# Fitting a minibinder to a baculoviral IAP repeat

A binder at this site faces a mixed chemical problem: exposed strand backbone, aromatic side chains and charges of both signs lie close together, each needing a different partner. The target is baculoviral IAP repeat-containing protein 3 from Elysia, possibly a single domain of it.

Target sequence: MASYESRLATFSHWPLDNIISREEVAQAGFFYTGDSDCTRCYCCGGGVRNWKREDNAWLEHARWFPCCALVQSTLSEELVDVVREMRKNNQKITTDSVNHELTRTQAKQNKDDQMDEMDTSRD

Starting design, an 88-residue minibinder: GLSKEEIKKKLIEIVNLFPNDDRIFPGILPKYGGNYKKELIKEIENIKSEEELKKYVEGIKNFAYSLDDEEIRKKMKELYKEYLKYIQ

Structure prediction before any mutation:
């Protein structure tokens, strides 16, 4: 199941094509168990089910199984850390909310740079 | 050493620490709905054979290690040491 094509082949009777595409779920390391909408990562064995329209398959993978070797090797440390913090704070994890949180983190870095300028430019 | 029943009890203690969510399940459960922790506890209570005990100890260990929870990981490491003594 390490190859995308092998994982995608398990989705021949995937029931949720109108909710989340089999391609997206397979790309995130999951294969279909053939039962309900239950999927499992080929790397860590972690299972995800009850997929929803707003889900991002990689973000669900990182949300629940951040220590998975596939997650760690594929997603940036920054992204995984943002998802871990959002989970700790019980925040909704979607593509939009994670992108918003990444932008907020960058804006915080810019604010810190402005504070340095304010402190050092006095005569 | 711990008995089989003491190992099962400690497995259940660890499962109770797992996230409360209906969207995830360990790879050893054929999960179709409901609360995966309740289903997993029911399966652990019904373990009869040494083969079944091994299946659940190993499956719960793999799931526990994939989670981001140091308490769960520590407790699972401690239990796994006792399990290795048990099968010795």
């Amino acid at each position: 199941m390490a190859s995308y094509e092998s994982r995608l082949a398990t989705f021949s009777h995937w029931p949720l094509d109108n909710i989340i595409s089999r391609e997206e779920v397979a790309q995130a390391g999951f294969f279909y168990t053939g039962d309900s909408d239950c999927t499992r990562c080929y790397c860590c064995g972690g299972g995800v089910r009850n997929w929803k329209r707003e889900d991002n398959a990689w973000l669900e993978h990182a949300r629940w199984f951040p220590c998975c070797a596939l997650v760690q090797s594929t997603l940036s440390e920054e992204l995984v850390d943002v998802v871990r913090e959002m989970r700790k704070n019980n925040q909704k994890i979607t593509t939009d909310s994670v992108n918003h949180e990444l932008t907020r983190t960058q804006a915080k870095q810019n604010k810190d740079d402005q504070m340095d300028e304010m402190d050092t430019s006095r005569d | 050493g711990l008995s089989k029943e003491e190992i099962k009890k400690k497995l259940i203690e660890i499962v109770n620490l797992f996230p409360n969510d209906d969207r995830i399940f360990p790879g050893i459960l054929p999960k179709y709905g409901g609360n995966y922790k309740k289903e997993l506890i029911k399966e652990i209570e019904n373990i009869k054979s040494e083969e079944e005990l091994k299946k659940y100890v190993e499956g719960i260990k793999n799931f526990a290690y994939s989670l981001d929870d140091e308490e769960i990981r520590k407790k699972m490491k401690e239990l796994y040491k006792e399990y290795l003594k048990y099968i010795q």

All structures and binding outcomes here come from prediction, not measurement. Replacements are always in the binder, and each mutant is built on and compared with the running best, initially the starting design.

## 1. D22N/F25L/Y32M/Y65P

In the binder, Asp22 hydrogen-bonds through backbone to target Arg49 and Asn50, while Phe25 lies against target Cys38, Arg40, Gly47, Val48 and Arg49. Tyr32 and Tyr65 only graze the target. What does replacing all four do?

Computed binding goes down, and no reliable pose emerges. Losing the Phe25 ring or putting proline in helix 3 could each be responsible.

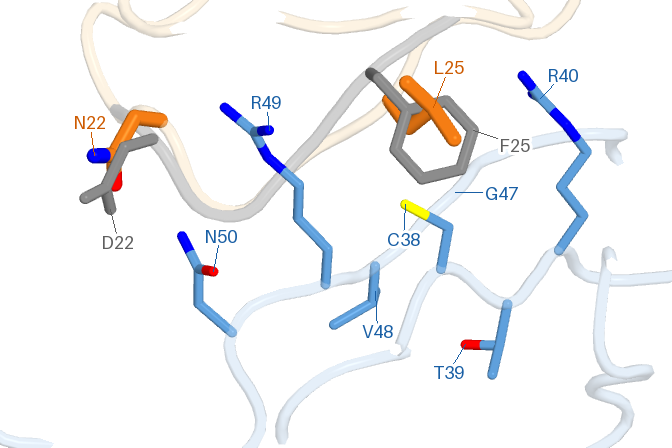
F25L and D22N near target Arg40, Gly47, Arg49 and Asn50, with old side chains gray, new ones orange and target residues blue. The close-ups each come from a single predicted structure, whose polar contacts are dashed; a bond that most other predictions lack is treated as absent in the text.

## 2. P26A

Loop residue Pro26 has no lasting contact with the target. Does alanine here matter?

P26A is predicted to improve binding and becomes the running best. Ala26 makes no steady contact either, but binder Arg23 gains hydrogen bonds to the backbone of target Arg49 and Asn50. Removing proline's constraint may let the loop settle better.

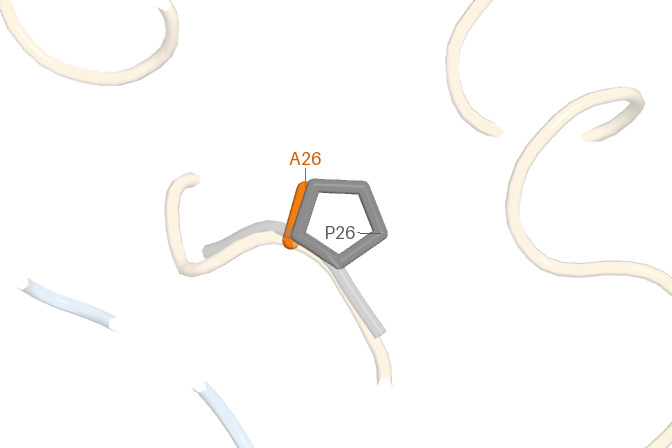
P26A, with no target residue close enough to draw.

## 3. K31Y

Lys31, in the same loop, brushes target Asp35, Cys38 and Arg49. How does tyrosine compare?

The mutant is expected to be a weaker binder. Tyr31 finds no steady partner, and perhaps forfeits a loose attraction between lysine and Asp35.

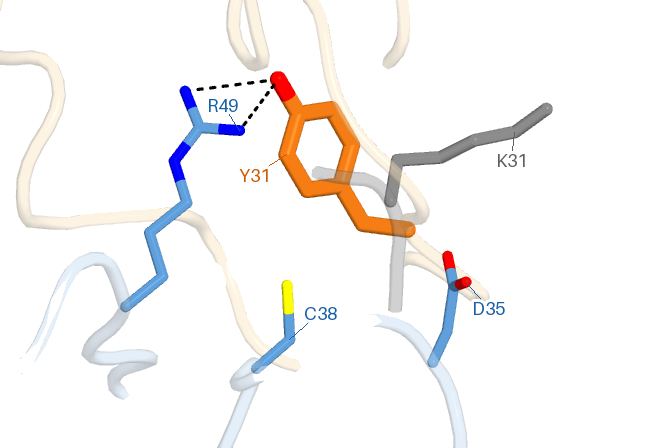
K31Y beside target Asp35, Cys38 and Arg49.

## 4. F25S

Besides its packing, Phe25 forms a backbone hydrogen bond with target Gly47. What happens with serine?

The predicted effect is negative. Ser25 keeps the backbone bond but none of the packing, and binder Arg23 loses contacts too. New contacts from binder Leu29 and Tyr32 apparently cannot make up for the missing ring.

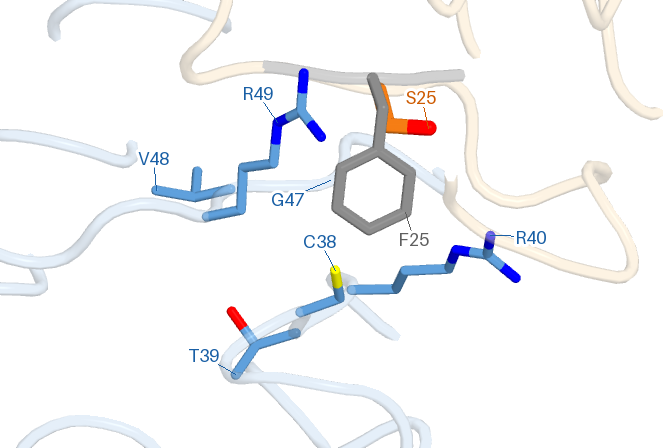
F25S among target Cys38, Arg40, Gly47, Val48 and Arg49.

## 5. I24F/F25M/K31R/N62Y

Ile24 rests on target Trp64 and Phe65, next to Phe25 on its strand patch. Lys31 is peripheral, and Asn62 in helix 3 touches target Cys44. How does this combination fare?

Computed binding drops sharply, leaving no trustworthy pose. Altering two adjacent packing residues may disrupt the fit, though no single replacement can be blamed.

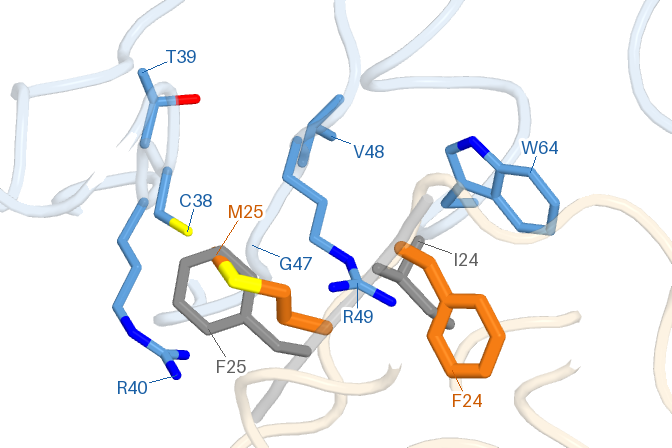
F25M and I24F near target Arg40, Val48, Arg49 and Trp64.

## 6. L67E

Leu67, in helix 3, sits against target Phe65. What does a carboxylate do here?

L67E is predicted to impair binding severely. Glu67 merely skims target Trp64, Cys67 and Arg87, and binder Phe63 loses target Gly46. A charged group is probably a poor cover for the aromatic face that leucine shields.

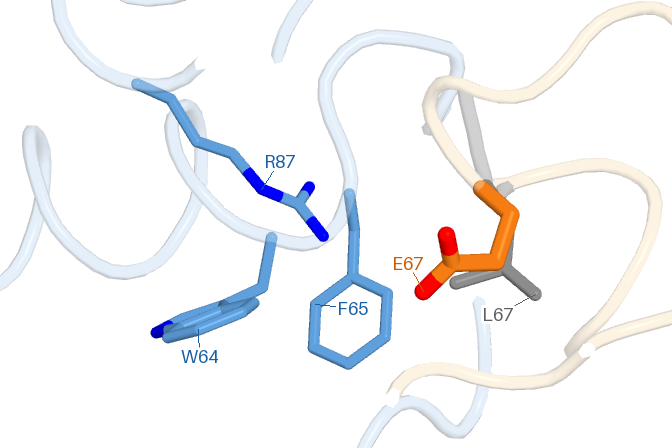
L67E with target Trp64, Phe65 and Arg87.

## 7. F25L/N62F/F63W/D68N

Phe25 covers the strand patch, Asn62 meets target Cys44, and Phe63 lies on target Gly46 and Phe65. Asp68 touches target Pro66 and forms a salt bridge with Arg84. What follows when all four change?

A much weaker binder is expected, with no dependable pose. Extra bulk at 62 and 63 may crowd the interface, but the smaller side chain at 25 is also a suspect.

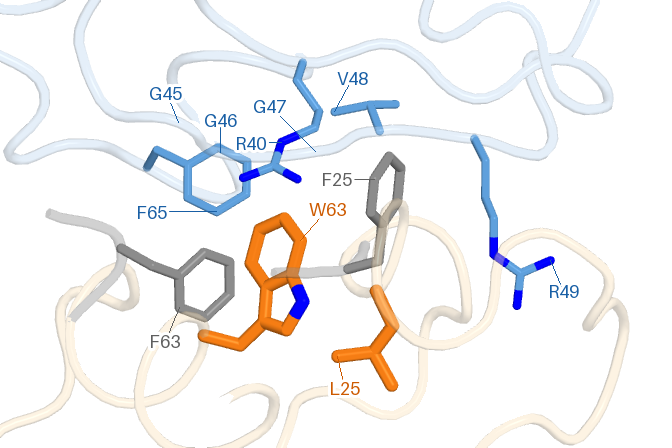
F25L and F63W near target Arg40, Gly46, Gly47 and Phe65.

## 8. A26L

Ala26 has no regular partner on the target. What difference does leucine make?

Computed binding falls. Leu26 also stays clear of the target. Binder Tyr32 and Asp68 gain contacts, but Arg23 loses those it acquired with alanine, suggesting an indirect effect on loop shape.

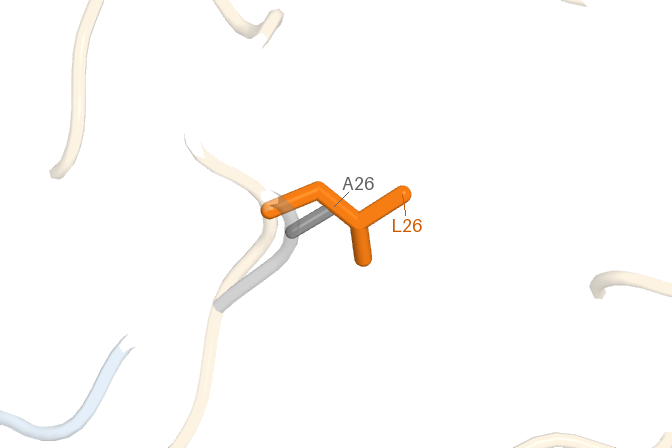
A26L, with no target residue within drawing range.

## 9. K4M/Y65L

Lys4 in helix 1 makes no steady target contact, and Tyr65 in helix 3 only grazes target Cys67. Do these outlying positions count?

The predicted effect is positive, and both replacements join the running best. Neither gains a contact. Binder Tyr32 and Asp68 now lean on target Arg49 and Arg84, respectively, while Arg23 loses some contacts. These shifts do not clearly explain the gain.

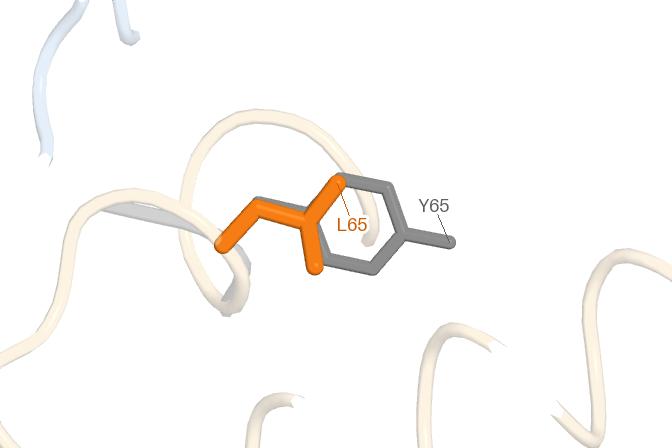
Y65L, with no target residue near enough to show.

## 10. K31Y/N62K/F63L/R73V

Lys31 and Asn62 lightly touch target Asp35 and Cys44, respectively. Phe63 covers target Gly46 and Phe65 and shares a backbone hydrogen bond with Cys44. Arg73, in helix 4, meets target Cys67. What is the joint effect?

Computed binding goes down steeply. Tyr31 reaches target Thr33 and Lys62 presses on Cys44, but Leu63 retains only a contact with target Gly45, and Val73 has none. Losing the Phe63 ring is a plausible cause, though it is not tested alone.

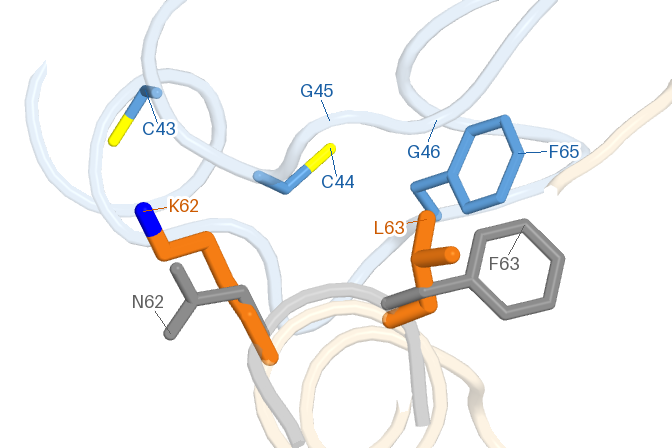
F63L and N62K near target Cys44, Gly45, Gly46 and Phe65.

## 11. R23K/I28G/E52I/L65F

Arg23 hydrogen-bonds to the backbone of target Arg49 and Asn50 and pairs with Asp55 and Glu60, close to the like charge of Arg63. Ile28 and Leu65 are marginal contacts, and Glu52 makes none. How does this set perform?

The mutant is expected to be a stronger binder and becomes the running best. Lys23 keeps the hydrogen bonds and Asp55 bridge, nestles against target Asn50, Glu60 and Trp64, and no longer approaches Arg63. The other three add no direct contacts, but binder Leu29 gains target Thr33 and Asp35. Less repulsion or a reshaped loop may help; the contributions cannot be separated.

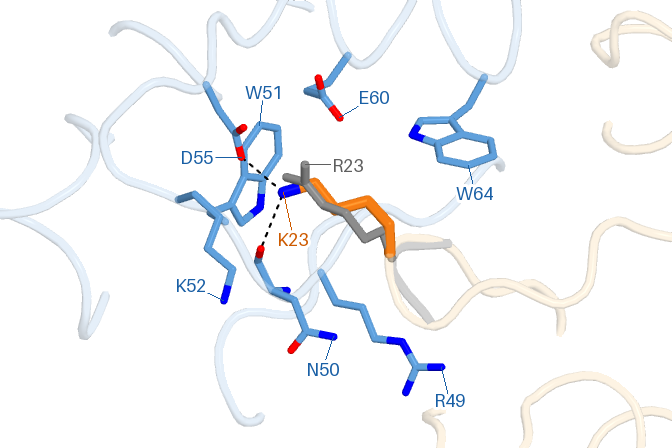
R23K among target Arg49, Asn50, Asp55, Glu60 and Trp64.

## 12. K31Y

Lys31 now brushes only target Arg49. What does tyrosine do in this setting?

It is predicted to impair binding. Tyr31 touches target Cys38 and Arg49 and hydrogen-bonds to the latter, but binder Leu29 and Pro30 lose packing. Here the ring seems to gain contacts at its neighbors' expense.

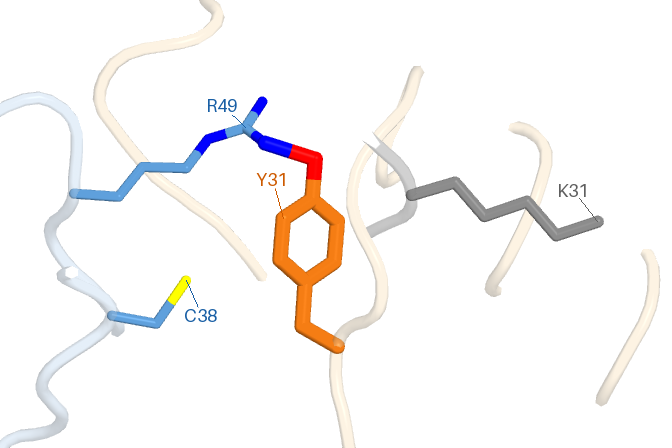
K31Y near target Cys38 and Arg49, with the old binder overlaid on the new pose.

## 13. K23E

Lys23 pairs with target Asp55 and lies against Glu60 and Trp64, with Arg63 in the vicinity. What does reversing its charge do?

The predicted effect is strongly negative. Glu23 forms a salt bridge with Arg63, but gives up Asp55 and sits near the like charge of Glu60. The two acids evidently outweigh the one arginine.

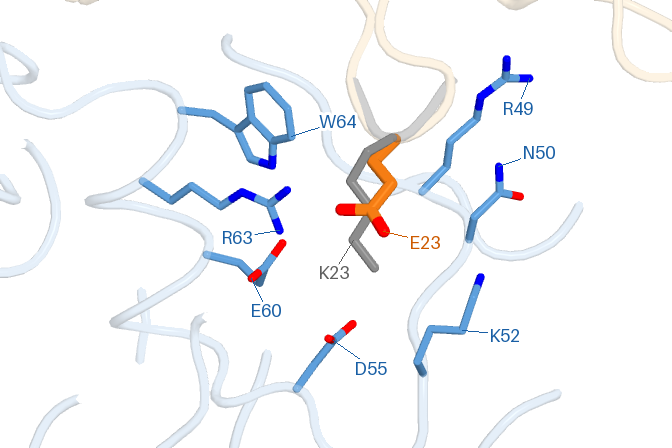
K23E with target Asp55, Glu60, Arg63 and Trp64.

## 14. G27K/S66V

Gly27 makes a backbone hydrogen bond to target Arg40. Ser66, in helix 3, fits against target Cys44, Phe65 and Cys68 and shares a backbone bond with Cys67. How do larger residues fare?

Computed binding goes down substantially. Lys27 has no steady contact, and Val66 keeps only Phe65. Lysine may distort the loop or repel Arg40, and valine may shift the helix.

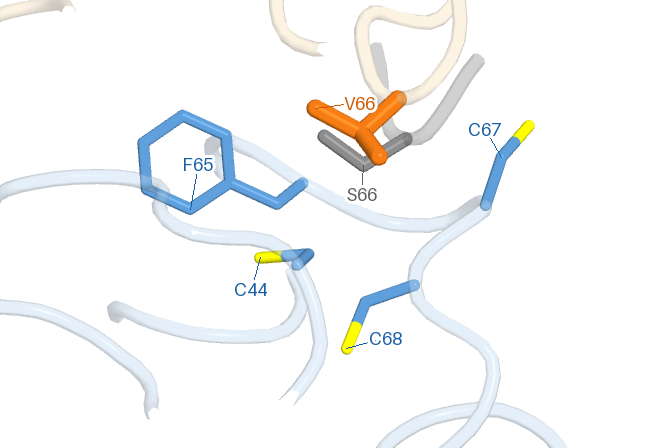
S66V beside target Cys44, Phe65, Cys67 and Cys68.

## 15. S66M

Ser66 sits among target Cys44, Phe65, Cys67 and Cys68. How does methionine behave there?

This mutant is expected to be a far weaker binder. Met66 touches all four, but the backbone bond to Cys67 disappears, and binder Phe63 leaves target Gly46. The long side chain probably props the helix away.

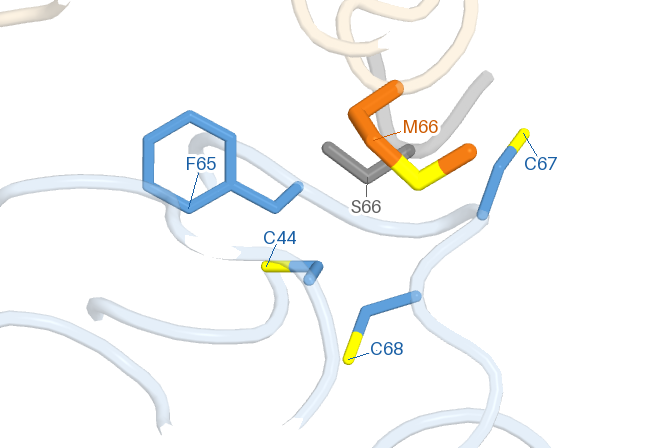
S66M against target Cys44, Phe65, Cys67 and Cys68.

## 16. D68G

Asp68, just past helix 3, touches target Pro66 and forms a salt bridge with Arg84. What happens without its side chain?

Computed binding goes up, making this the running best. Gly68 hydrogen-bonds to Arg84 through its backbone. Glycine may ease the turn out of the helix, and the salt bridge appears dispensable.

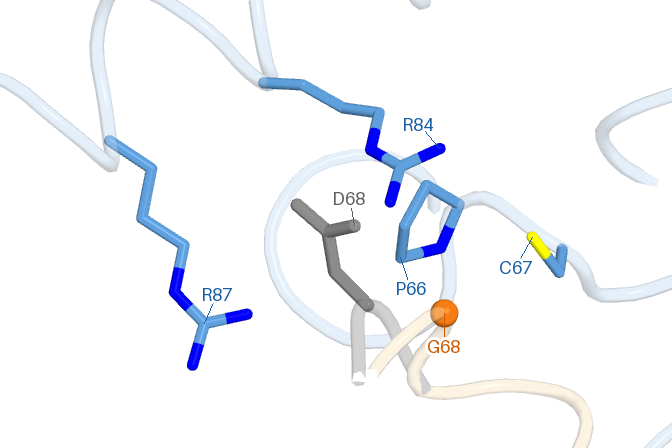
D68G near target Pro66, Cys67, Arg84 and Arg87.

## 17. K31E/S66V

Lys31 still skims target Arg49, and Ser66 retains its packing and its backbone bond to target Cys67. What does this pair do?

Predicted binding is essentially unchanged, so the running best stands. Glu31 remains marginal, while Val66 preserves both the packing and the bond. This casts suspicion on G27K in mutant 14, although the background differs and Glu31 could mask a cost.

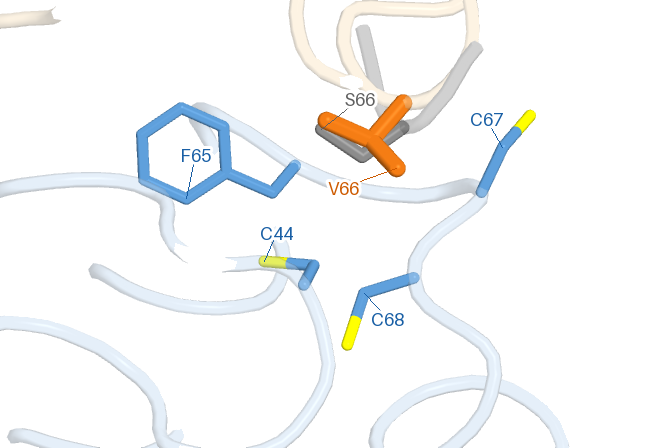
S66V with target Cys44, Phe65, Cys67 and Cys68.

## What this target wants

The best design overall is mutant 16, carrying K4M/R23K/P26A/I28G/E52I/Y65F/D68G. It has a confidently modelled interface and is predicted to bind far better than the starting design.

Final sequence: GLSMEEIKKKLIEIVNLFPNDDKIFAGGLPKYGGNYKKELIKEIENIKSEEILKKYVEGIKNFAFSLGDEEIRKKMKELYKEYLKYIQ

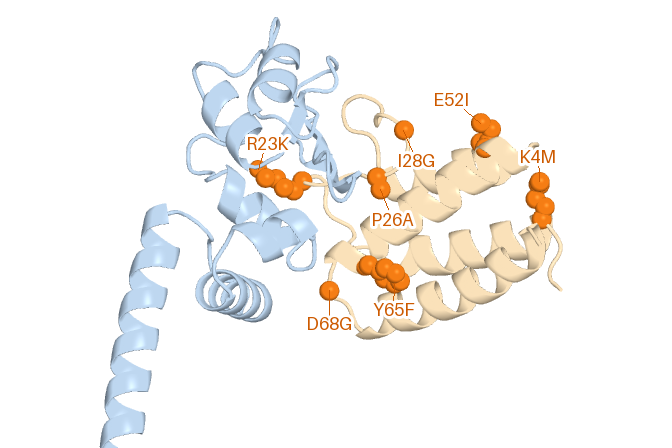
The final complex, with target pale blue, binder pale orange and side chains that differ from the start as orange spheres.

The predictions favor two gripping segments. In the binder's loop, position 23 needs a positive side chain facing target Asp55 and Glu60, and position 25 a broad nonpolar one, with phenylalanine the best tried. Their backbones pair with target Arg49 and Gly47. Between them, Ile24 covers target Trp64 and Phe65. Alanine is preferred at 26, and Gly27 seems worth keeping.

In helix 3, the predictions favor Phe63 and Leu67 around target Phe65, a compact residue at 66 that preserves the backbone bond to target Cys67, and glycine just beyond at 68. They argue against glutamate at 23 or 67, serine at 25, leucine at 26, tyrosine at 31 and methionine at 66.